Nanobody mutations against a DUF3617 family protein

A site made mostly of β-strands asks a binder to cover nonpolar side chains while satisfying the charges, amides and exposed backbone between them. Here that surface belongs to a DUF3617 family protein from Sphingomonadales, and the binder is a nanobody. All structures and outcomes below are computed predictions, and none has been tested experimentally.

Target sequence: MAAAVAGTLLLAPAAAQSPSMAMLGTLQTGQWDIRYREGSAATRLCVRTGREFIQLKHGGAGACSRFVVEDAPGMVTVQYTCRGNGYGRTSIRRETPALVQIESQGIADGQPFALTAEARRTGACR

Starting nanobody: EVQLVESGGGLVQAGGSLRLSCVASGIALGNDAYAWYRQPPGNERDWVATILADMTKYADSVKGRFTVSRDNAKNTLYLQMNSLEPEDTATYYCWDPKRKIWGQGTLVTVSS

Computed backbone of the complex, before any changes:
């Protein structure tokens, strides 16, 4: 009777160490300028993890739960829920480590929103 | 050209039901956000309901009575309106926040 090979290594999630939304970690850290297609004033954002782009409309990272819908080398799509202040769905497409395209849609303050933005790294955070 | 066309409005007695449709052309609805608004006679346009993918949210005045849904095969949004009250009398509009497009509206009149 052949001894069972220790197949647990073959069944272990060998990729479990890869963080969800790995593409966001490939983005350069620093200050990024965000330009909105709808003509809103440009904003600036200090980027440390790339997750700062997910909730441009709602702000703040810690108050909302997140569900990753798409997680690919060039594209991340995240659905998030902020209890008491609605929810959103954000797609982030990387063109370069210093340039992304963002679409975000949802409900904030009881009103529907949709935004399209281009974000570009411009320097160190101040 | 992207268009949203509402239909299904009409005269209905209080307590009755109607289903409104909003047919999109020039785009696929997909999982994008869309909303229903209503404008009572002589008043401003008020938010009624929003759908984003499978998530929905309703104004307090319509919760439990109205249901928004989407049928991507027909490229159509629906607003099912039950237990209608005279205060629901309004022109109903669908709204595309991504493209900033309104439909032309459909009138709902609820008689007492």
């Amino acid at each position: 009777m052949a001894a069972a090979v220790a197949g647990t290594l073959l069944l272990a999630p060998a990729a479990a160490q890869s963080p969800s939304m790995a593409m966001l970690g490939t983005l350069q850290t620093g200050q990024w300028d965000i330009r909105y297609r709808e003509g809103s004033a440009a904003t600036r954002l200090c980027v440390r993890t790339g997750r700062e782009f997910i909730q441009l409309k709602h702000g703040g990272a810690g108050a909302c739960s997140r569900f990753v819908v798409e997680d690919a080398p060039g594209m991340v799509t995240v659905q998030y829920t902020c209890r008491g202040n609605g929810y959103g769905r954000t797609s982030i497409r990387r063109e370069t480590p210093a340039l992304v395209q963002i679409e975000s849609q949802g409900i904030a303050d009881g009103q529907p929103f949709a935004l399209t933005a281009e974000a570009r790294r411009t320097g160190a955070c101040r | 050209e992207v268009q949203l066309v509402e239909s299904g409005g009409g005269l209905v007695q209080a307590g009755g039901s109607l289903r409104l449709s909003c047919v999109a052309s020039g785009i696929a609805l997909g999982n994008d956000a869309y909303a229903w608004y209503r404008q009572p006679p002589g008043n401003e346009r008020d938010w009624v309901a929003t759908i984003l993918a499978d998530m929905t949210k309703y104004a307090d005045s319509v919760k439990g009575r109205f249901t928004v849904s989407r049928d991507n095969a027909k490229n159509t949004l629906y607003l099912q309106m039950n237990s209608l009250e005279p205060e629901d009398t309004a022109t109903y509009y669908c709204w595309d926040p991504k493209r900033k497009i309104w439909g032309q509206g459909t009138l709902v009149t609820v008689s007492s």

Numbering is sequential along each chain and follows no antibody scheme. Each round mutates the incumbent, the best nanobody so far.

Round 1. The mutations are D32→T in CDR1 and W95→Y in CDR3. D32 lies against target Q105 and hydrogen-bonds to it, while W95 only grazes target P112. The result is a large predicted loss, and the starting design stays. No reliable binding pose emerges. Branched threonine may fail to reproduce the bond to Q105, but either mutation could be responsible.

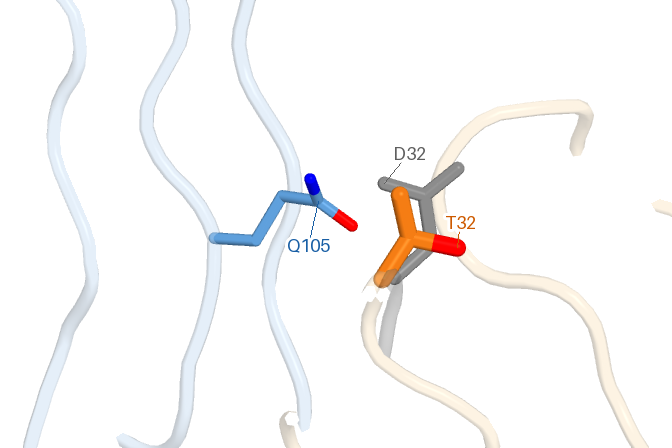
D32→T beside target Q105, with the old side chain gray, the new one orange and the target blue. Each close-up shows one of several predicted models, with close polar atoms joined by dashes; a bond that most other predictions lack is treated as absent in the text.

Round 2. D32→Q alters the same partner of target Q105, and T56→W enlarges a CDR2 residue whose backbone hydrogen-bonds to target Y87. Predicted affinity falls sharply, and both are dropped. The nanobody cannot be placed with confidence. Glutamine may be too long for the Q105 contact, or tryptophan too bulky for the loop.

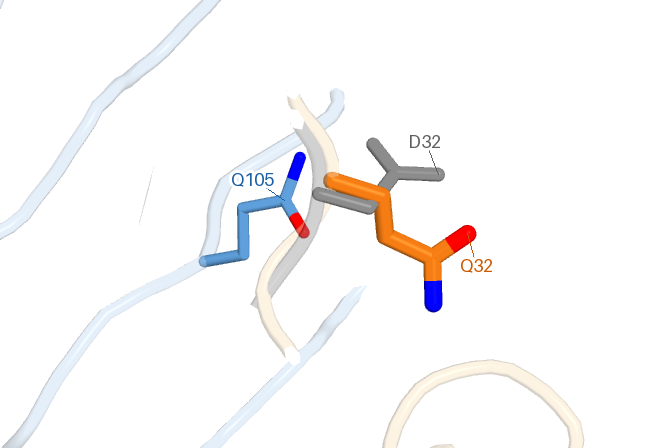
D32→Q shown with target Q105.

Round 3. P97→L and K98→Y change CDR3, where P97 rests on target P112 and K98 forms a salt bridge with target E103. The pair is predicted to be strongly deleterious and is discarded. With no trustworthy pose, the cause is uncertain. Proline restrains the backbone, so replacing it may loosen the loop as well as disturb its fit against P112.

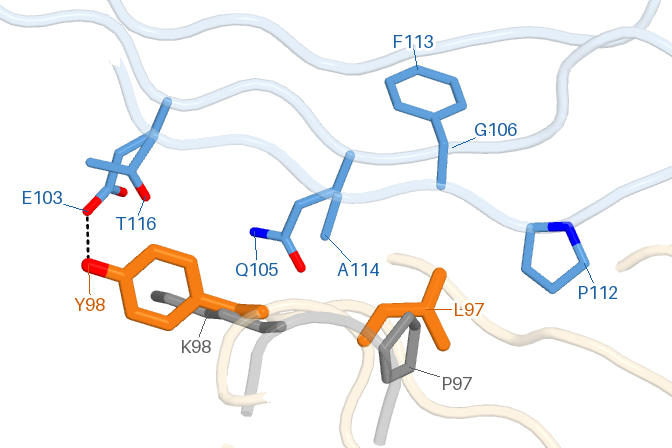
P97→L and K98→Y near target E103, Q105, P112 and A114.

Round 4. L52→Y comes with K100→Q. In CDR2, L52 sits against target Y87, G88, R89 and Q105, whereas K100 in CDR3 scarcely reaches target E38. The variant is expected to be a far weaker binder, so the incumbent holds. Its placement is unresolved. The more enclosed position is the likelier culprit, since a tyrosine ring may not fit where leucine does.

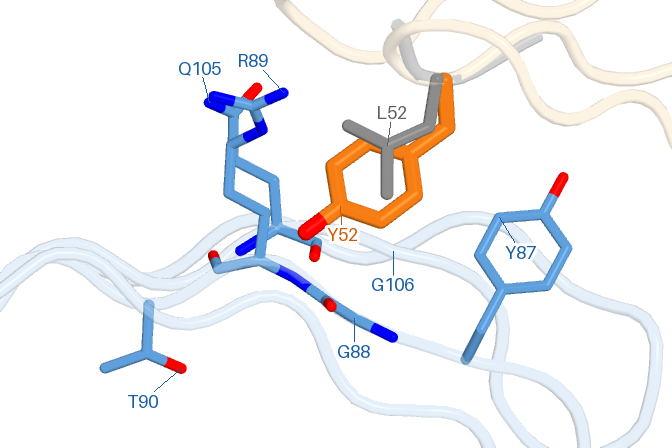
L52→Y, overlaid on the earlier design's pose, among target Y87, G88, R89 and Q105.

Round 5. D32→Q, at the contact with target Q105, is now paired with M55→L in CDR2. M55 touches target Q79 and Y87 and makes a backbone hydrogen bond to the latter. The modelled interface deteriorates badly, and neither mutation is kept. No dependable pose remains. Sharing D32→Q with round 2 casts suspicion on glutamine, without isolating it.

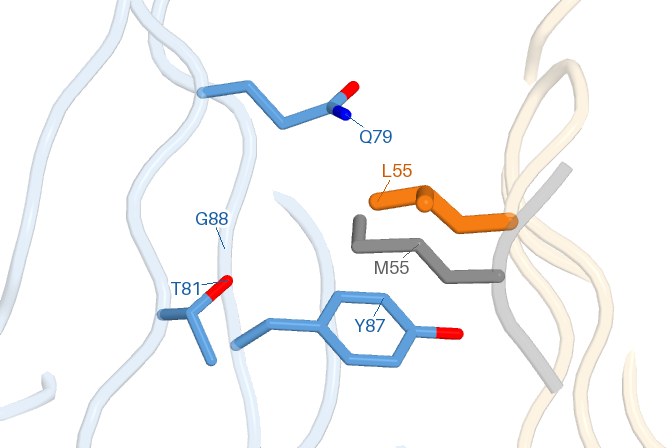
M55→L near target Q79, T81 and Y87.

Round 6. D32→N puts an amide opposite target Q105, and K57→M replaces a CDR2 lysine that leans on target I107. The combination is predicted to be neutral and is not adopted. N32 retains the bond and packing with Q105, M57 touches target G86, Y87 and I107, and framework W47 now meets target G110. Asparagine closely matches aspartate in size, suggesting that geometry matters more than charge at position 32 in this design.

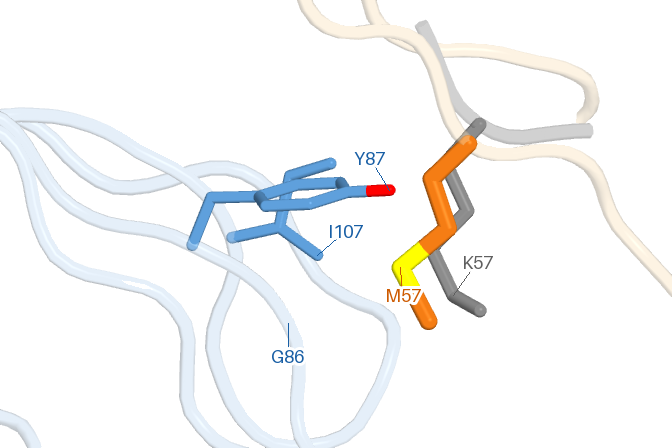
K57→M with target G86, Y87 and I107.

Round 7. The mutations are N31→Q in CDR1 and T50→D in CDR2. N31 brushes target R89, and T50 lies against target I107. A large predicted loss leaves the incumbent in place. There is no credible complex to inspect, but burying a carboxylate beside isoleucine would plausibly cost it its water without supplying a compensating partner.

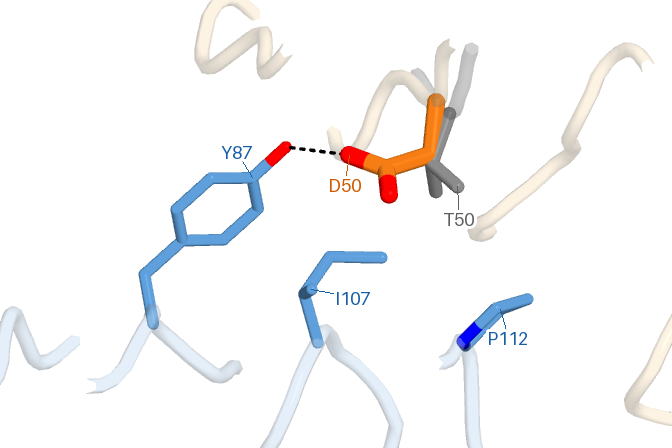
T50→D near target Y87, I107 and P112.

Round 8. A33→V changes a CDR1 residue whose backbone bonds to target Q105, and M55→F changes the residue against target Q79 and Y87. Predicted affinity rises, and this variant becomes the incumbent. V33 keeps its backbone bond and adds packing against target Q105 and G106. F55 stays against Y87 but gives up Q79 and the backbone bond, while binder W47 reaches target G110. Valine may fill spare room and phenylalanine may suit its aromatic neighbour, though their contributions cannot be separated.

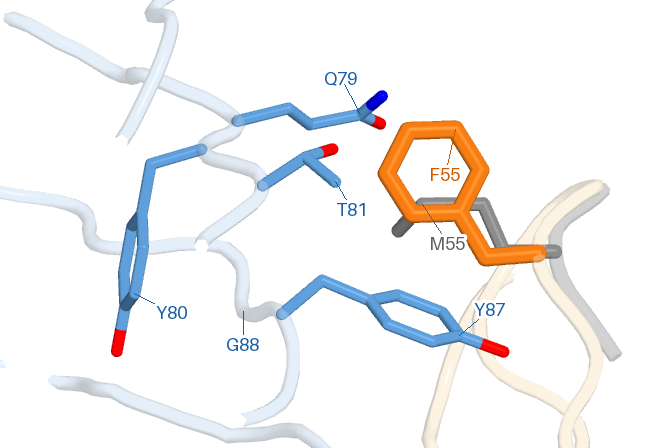
M55→F beside target Q79, T81 and Y87.

Round 9. A53→N and T56→I alter the fringe of CDR2, where A53 skims target Q79 and R89 and T56 now only skims target Y87. The pair is predicted to be beneficial and is carried forward. N53 hardly meets Q79, and I56 has no consistent target contact. Elsewhere, target R89 loses its packing with binder L52 but gains a backbone hydrogen bond from N31 and a salt bridge with D32, and binder V33 reaches target P112. The benefit may therefore be indirect, through a small resettling of the loops.

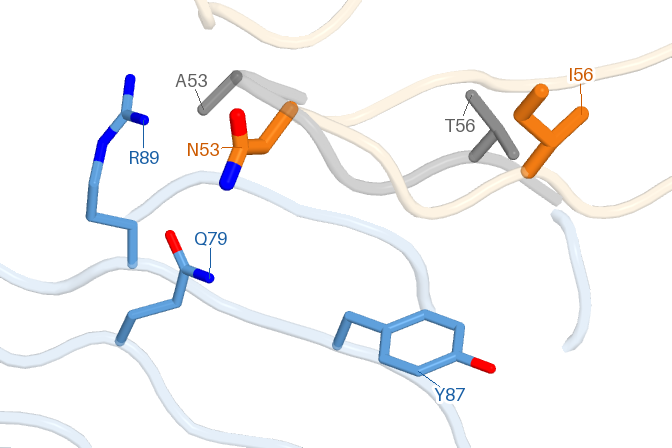
A53→N and T56→I with target Q79, Y87 and R89.

Round 10. D32→R reverses the charge of the residue engaging target R89 and Q105. T50→I removes a hydroxyl from a residue that now bonds to the backbone of target G110 and touches target I107 and P112. Predicted affinity falls steeply, and the pair is rejected. No pose is convincing. Repulsion between arginines and loss of the G110 bond are both plausible causes.

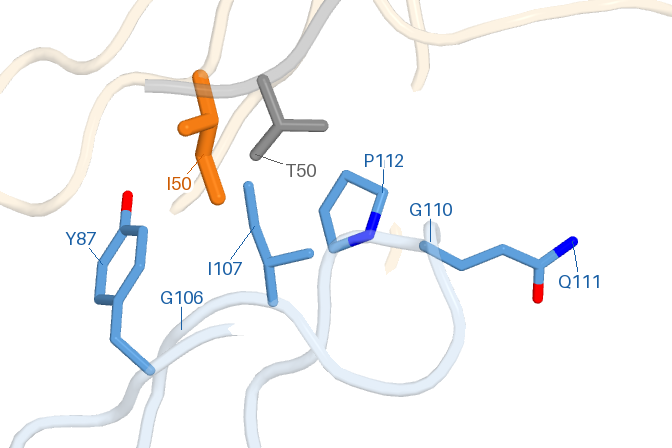
T50→I among target I107, G110 and P112.

Round 11. A35→M in CDR1 and T50→Q lengthen two side chains that meet target P112, with T50 also engaging target I107 and G110. A much weaker binder is expected, and the incumbent is unchanged. The model finds no settled arrangement. The space around P112 may admit only short side chains, in which case either mutation could hold the surfaces apart.

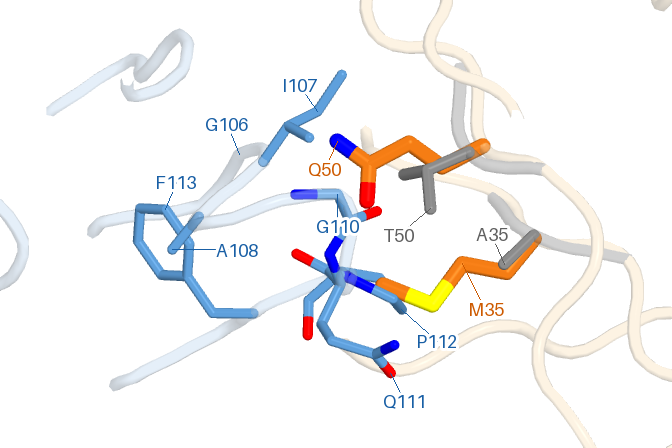
A35→M and T50→Q, overlaid on the earlier design's pose, near target I107, G110 and P112.

Round 12. K98→W is the only mutation. In the incumbent, K98 no longer pairs with target E103 and makes just glancing contact with target Q105 and A114. The modelled interface improves, and W98 is retained. Tryptophan spreads across target E103, S104, Q105, A114 and L115 and hydrogen-bonds to Q105. The gain belongs to this mutation, probably because a broad, rigid indole covers strand surface that the flexible lysine leaves open.

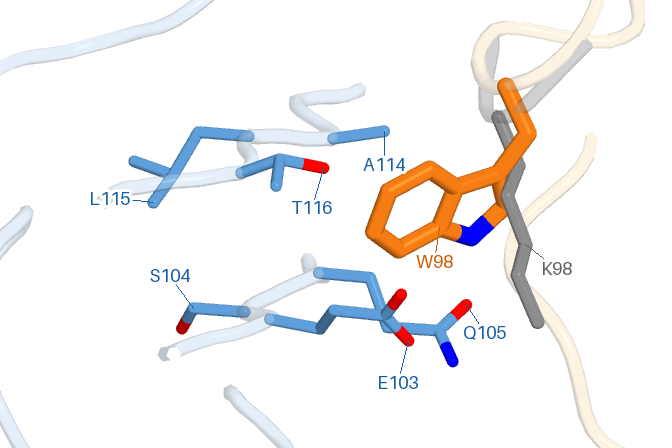
K98→W with target E103, S104, Q105, A114 and L115.

Round 13. L52→I is combined with P97→I. L52 now nestles among target Y87, G88, Q105, G106 and I107, and P97 still rests on target P112. The predicted loss is large, so neither survives. The binding mode is left undefined. Branching closer to the backbone may spoil the fit at position 52, while removing proline echoes round 3.

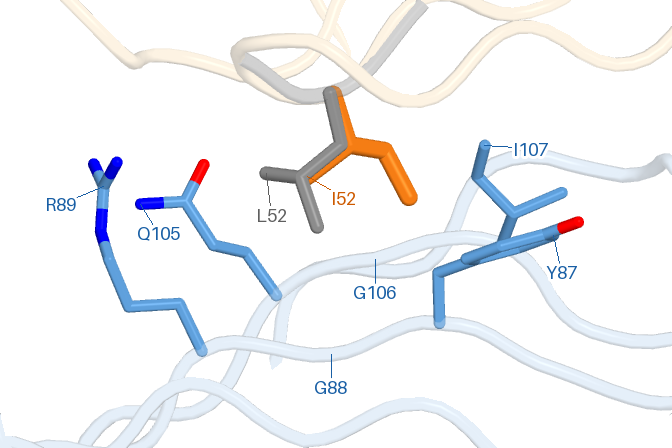
L52→I, overlaid on the earlier design's pose, among target Y87, G88, Q105, G106 and I107.

Round 14. N53→Q adds one methylene to a side chain at the margins of target Q79 and R89. Predicted affinity is essentially unchanged, and the incumbent keeps N53. Q53 does form a hydrogen bond to R89. Such a peripheral bond may merely replace bonds to water, which would explain why the added contact brings no clear benefit.

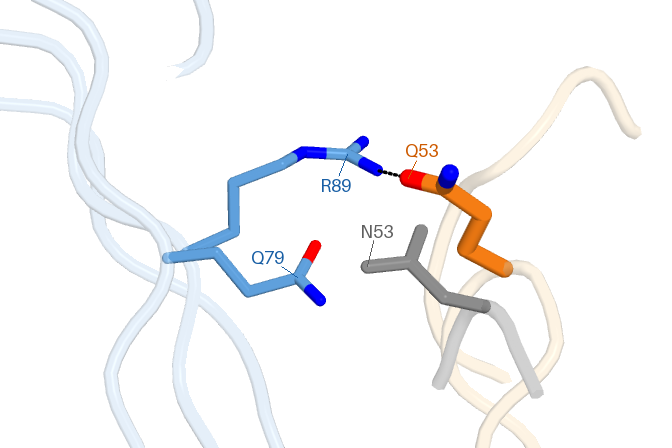
N53→Q beside target Q79 and R89.

Round 15. L52→P and N53→R change adjacent CDR2 residues, the first lying across target Y87, G88 and Q105 to I107, the second only lightly touching target Q79 and R89. Together they are predicted to be severely deleterious and are set aside. The pose is too uncertain to interpret. Proline could remove packing and distort the backbone, and arginine brings positive charge near R89.

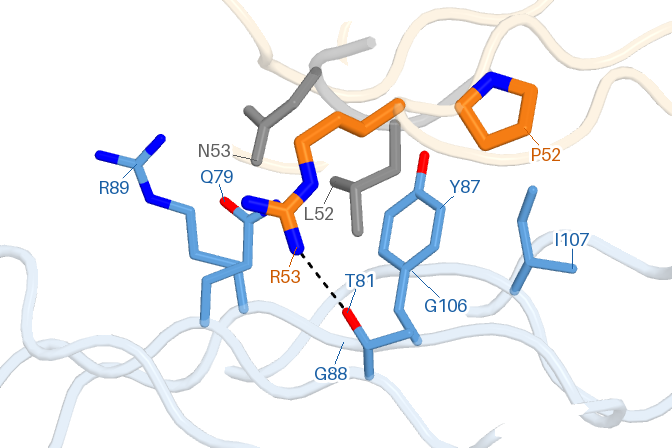
L52→P and N53→R near target Q79, Y87, R89 and I107.

Round 16. N31→E changes the residue whose backbone bonds to target R89, and A35→M extends the alanine against target P112. The modelled interface deteriorates greatly, and the incumbent stands. No reliable complex shows whether glutamate could pair with R89. A35→M also appears in round 11, making crowding at P112 a reasonable but unproven explanation.

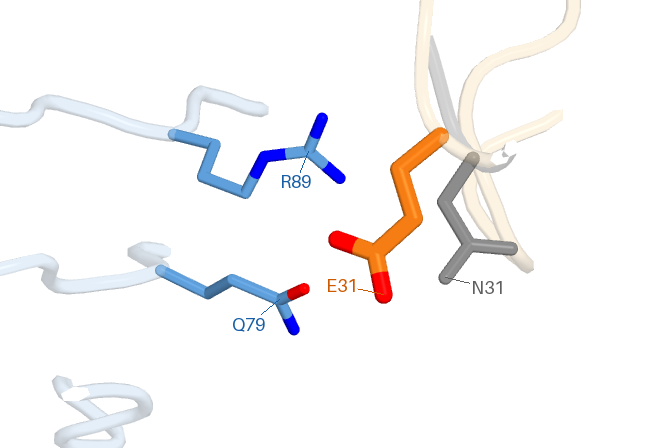
N31→E, overlaid on the earlier design's pose, with target Q79 and R89.

Round 17. N31→I replaces that same partner of target R89, and K57→G deletes the side chain lying on target I107. Predicted affinity falls, though less drastically than in the previous round, and both are dropped. I31 packs against R89 without the backbone bond, and G57 scarcely contacts target Y87 and I107. Binder F55 and I56 gain backbone bonds to Y87, and F55 reaches target Q79. However, binder D32 loses its salt bridge to R89, V33 its contact with target P112, and T50 its bond to target G110. The nanobody seems to shift toward Y87 at the expense of more useful contacts.

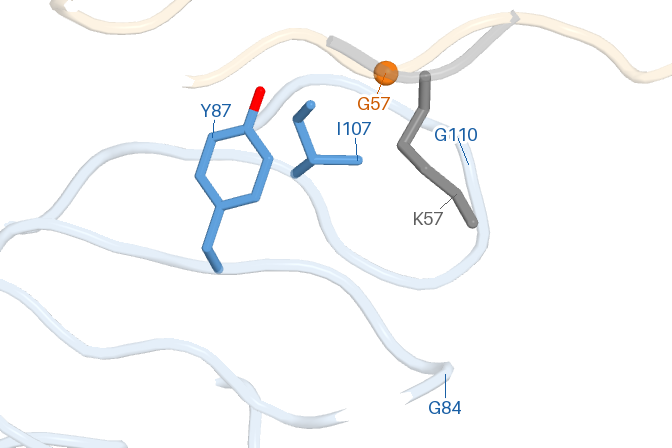
K57→G near target G84, Y87, I107 and G110.

Round 18. V33→L enlarges a residue that touches target Q105 and P112 and bonds to Q105 through its backbone. This single mutation gives a large predicted loss and is not kept. The variant has no dependable pose. Since alanine and valine are both accommodated here, leucine probably exceeds the available space.

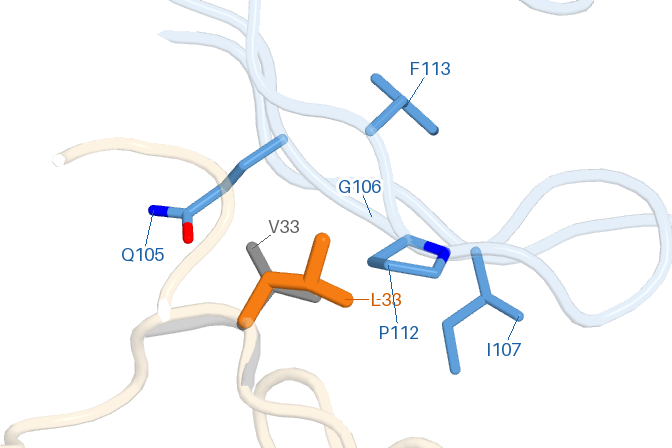
V33→L, overlaid on the earlier design's pose, near target Q105, G106 and P112.

The best design overall is the incumbent from round 12, carrying A33→V, A53→N, M55→F, T56→I and K98→W. It is expected to be a much stronger binder than the starting nanobody, and its interface is modelled with confidence.

Final nanobody: EVQLVESGGGLVQAGGSLRLSCVASGIALGNDVYAWYRQPPGNERDWVATILNDFIKYADSVKGRFTVSRDNAKNTLYLQMNSLEPEDTATYYCWDPWRKIWGQGTLVTVSS

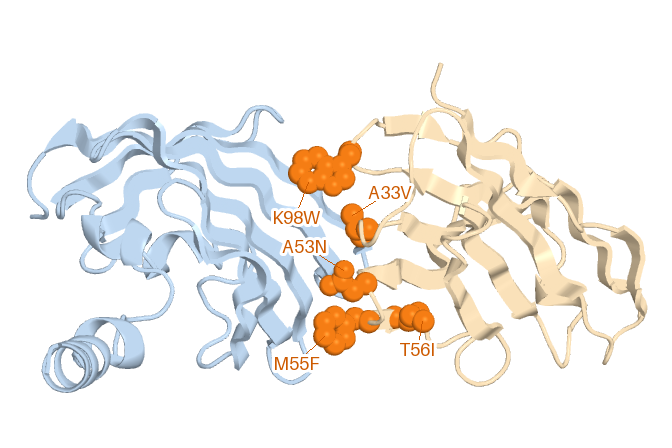
The whole final complex, with the target pale blue, the binder pale orange and side chains that differ from the start as orange spheres.

The predictions favor a binder that surrounds target Q105 and fits closely around target I107 and P112. Around Q105, that means a short polar side chain at binder position 32, where aspartate can also pair with target R89, a compact valine at 33 and a broad tryptophan at 98. Around P112, they favor small residues in the binder: A35, P97 and T50, which also bonds to the target backbone at G110. Framework Y37 and W47 add hydrogen bonds to target Q111 and G110. In CDR2, L52 bridges the strands bearing target Y87 and Q105, F55 sets a ring against Y87, and a long side chain at 57 covers I107. Binder positions 53 and 56 make little direct contact.

The clearest thing to avoid is leucine at binder position 33. The other warnings come from paired mutations and are less certain: longer side chains at 35 or 50, loss of the hydroxyl at 50, a longer or β-branched residue at 32, glycine at 57, and replacement of N31, L52 or P97. Overall, the predictions favor adding bulk where target surface lies uncovered and preserving side-chain shape where the fit is already close.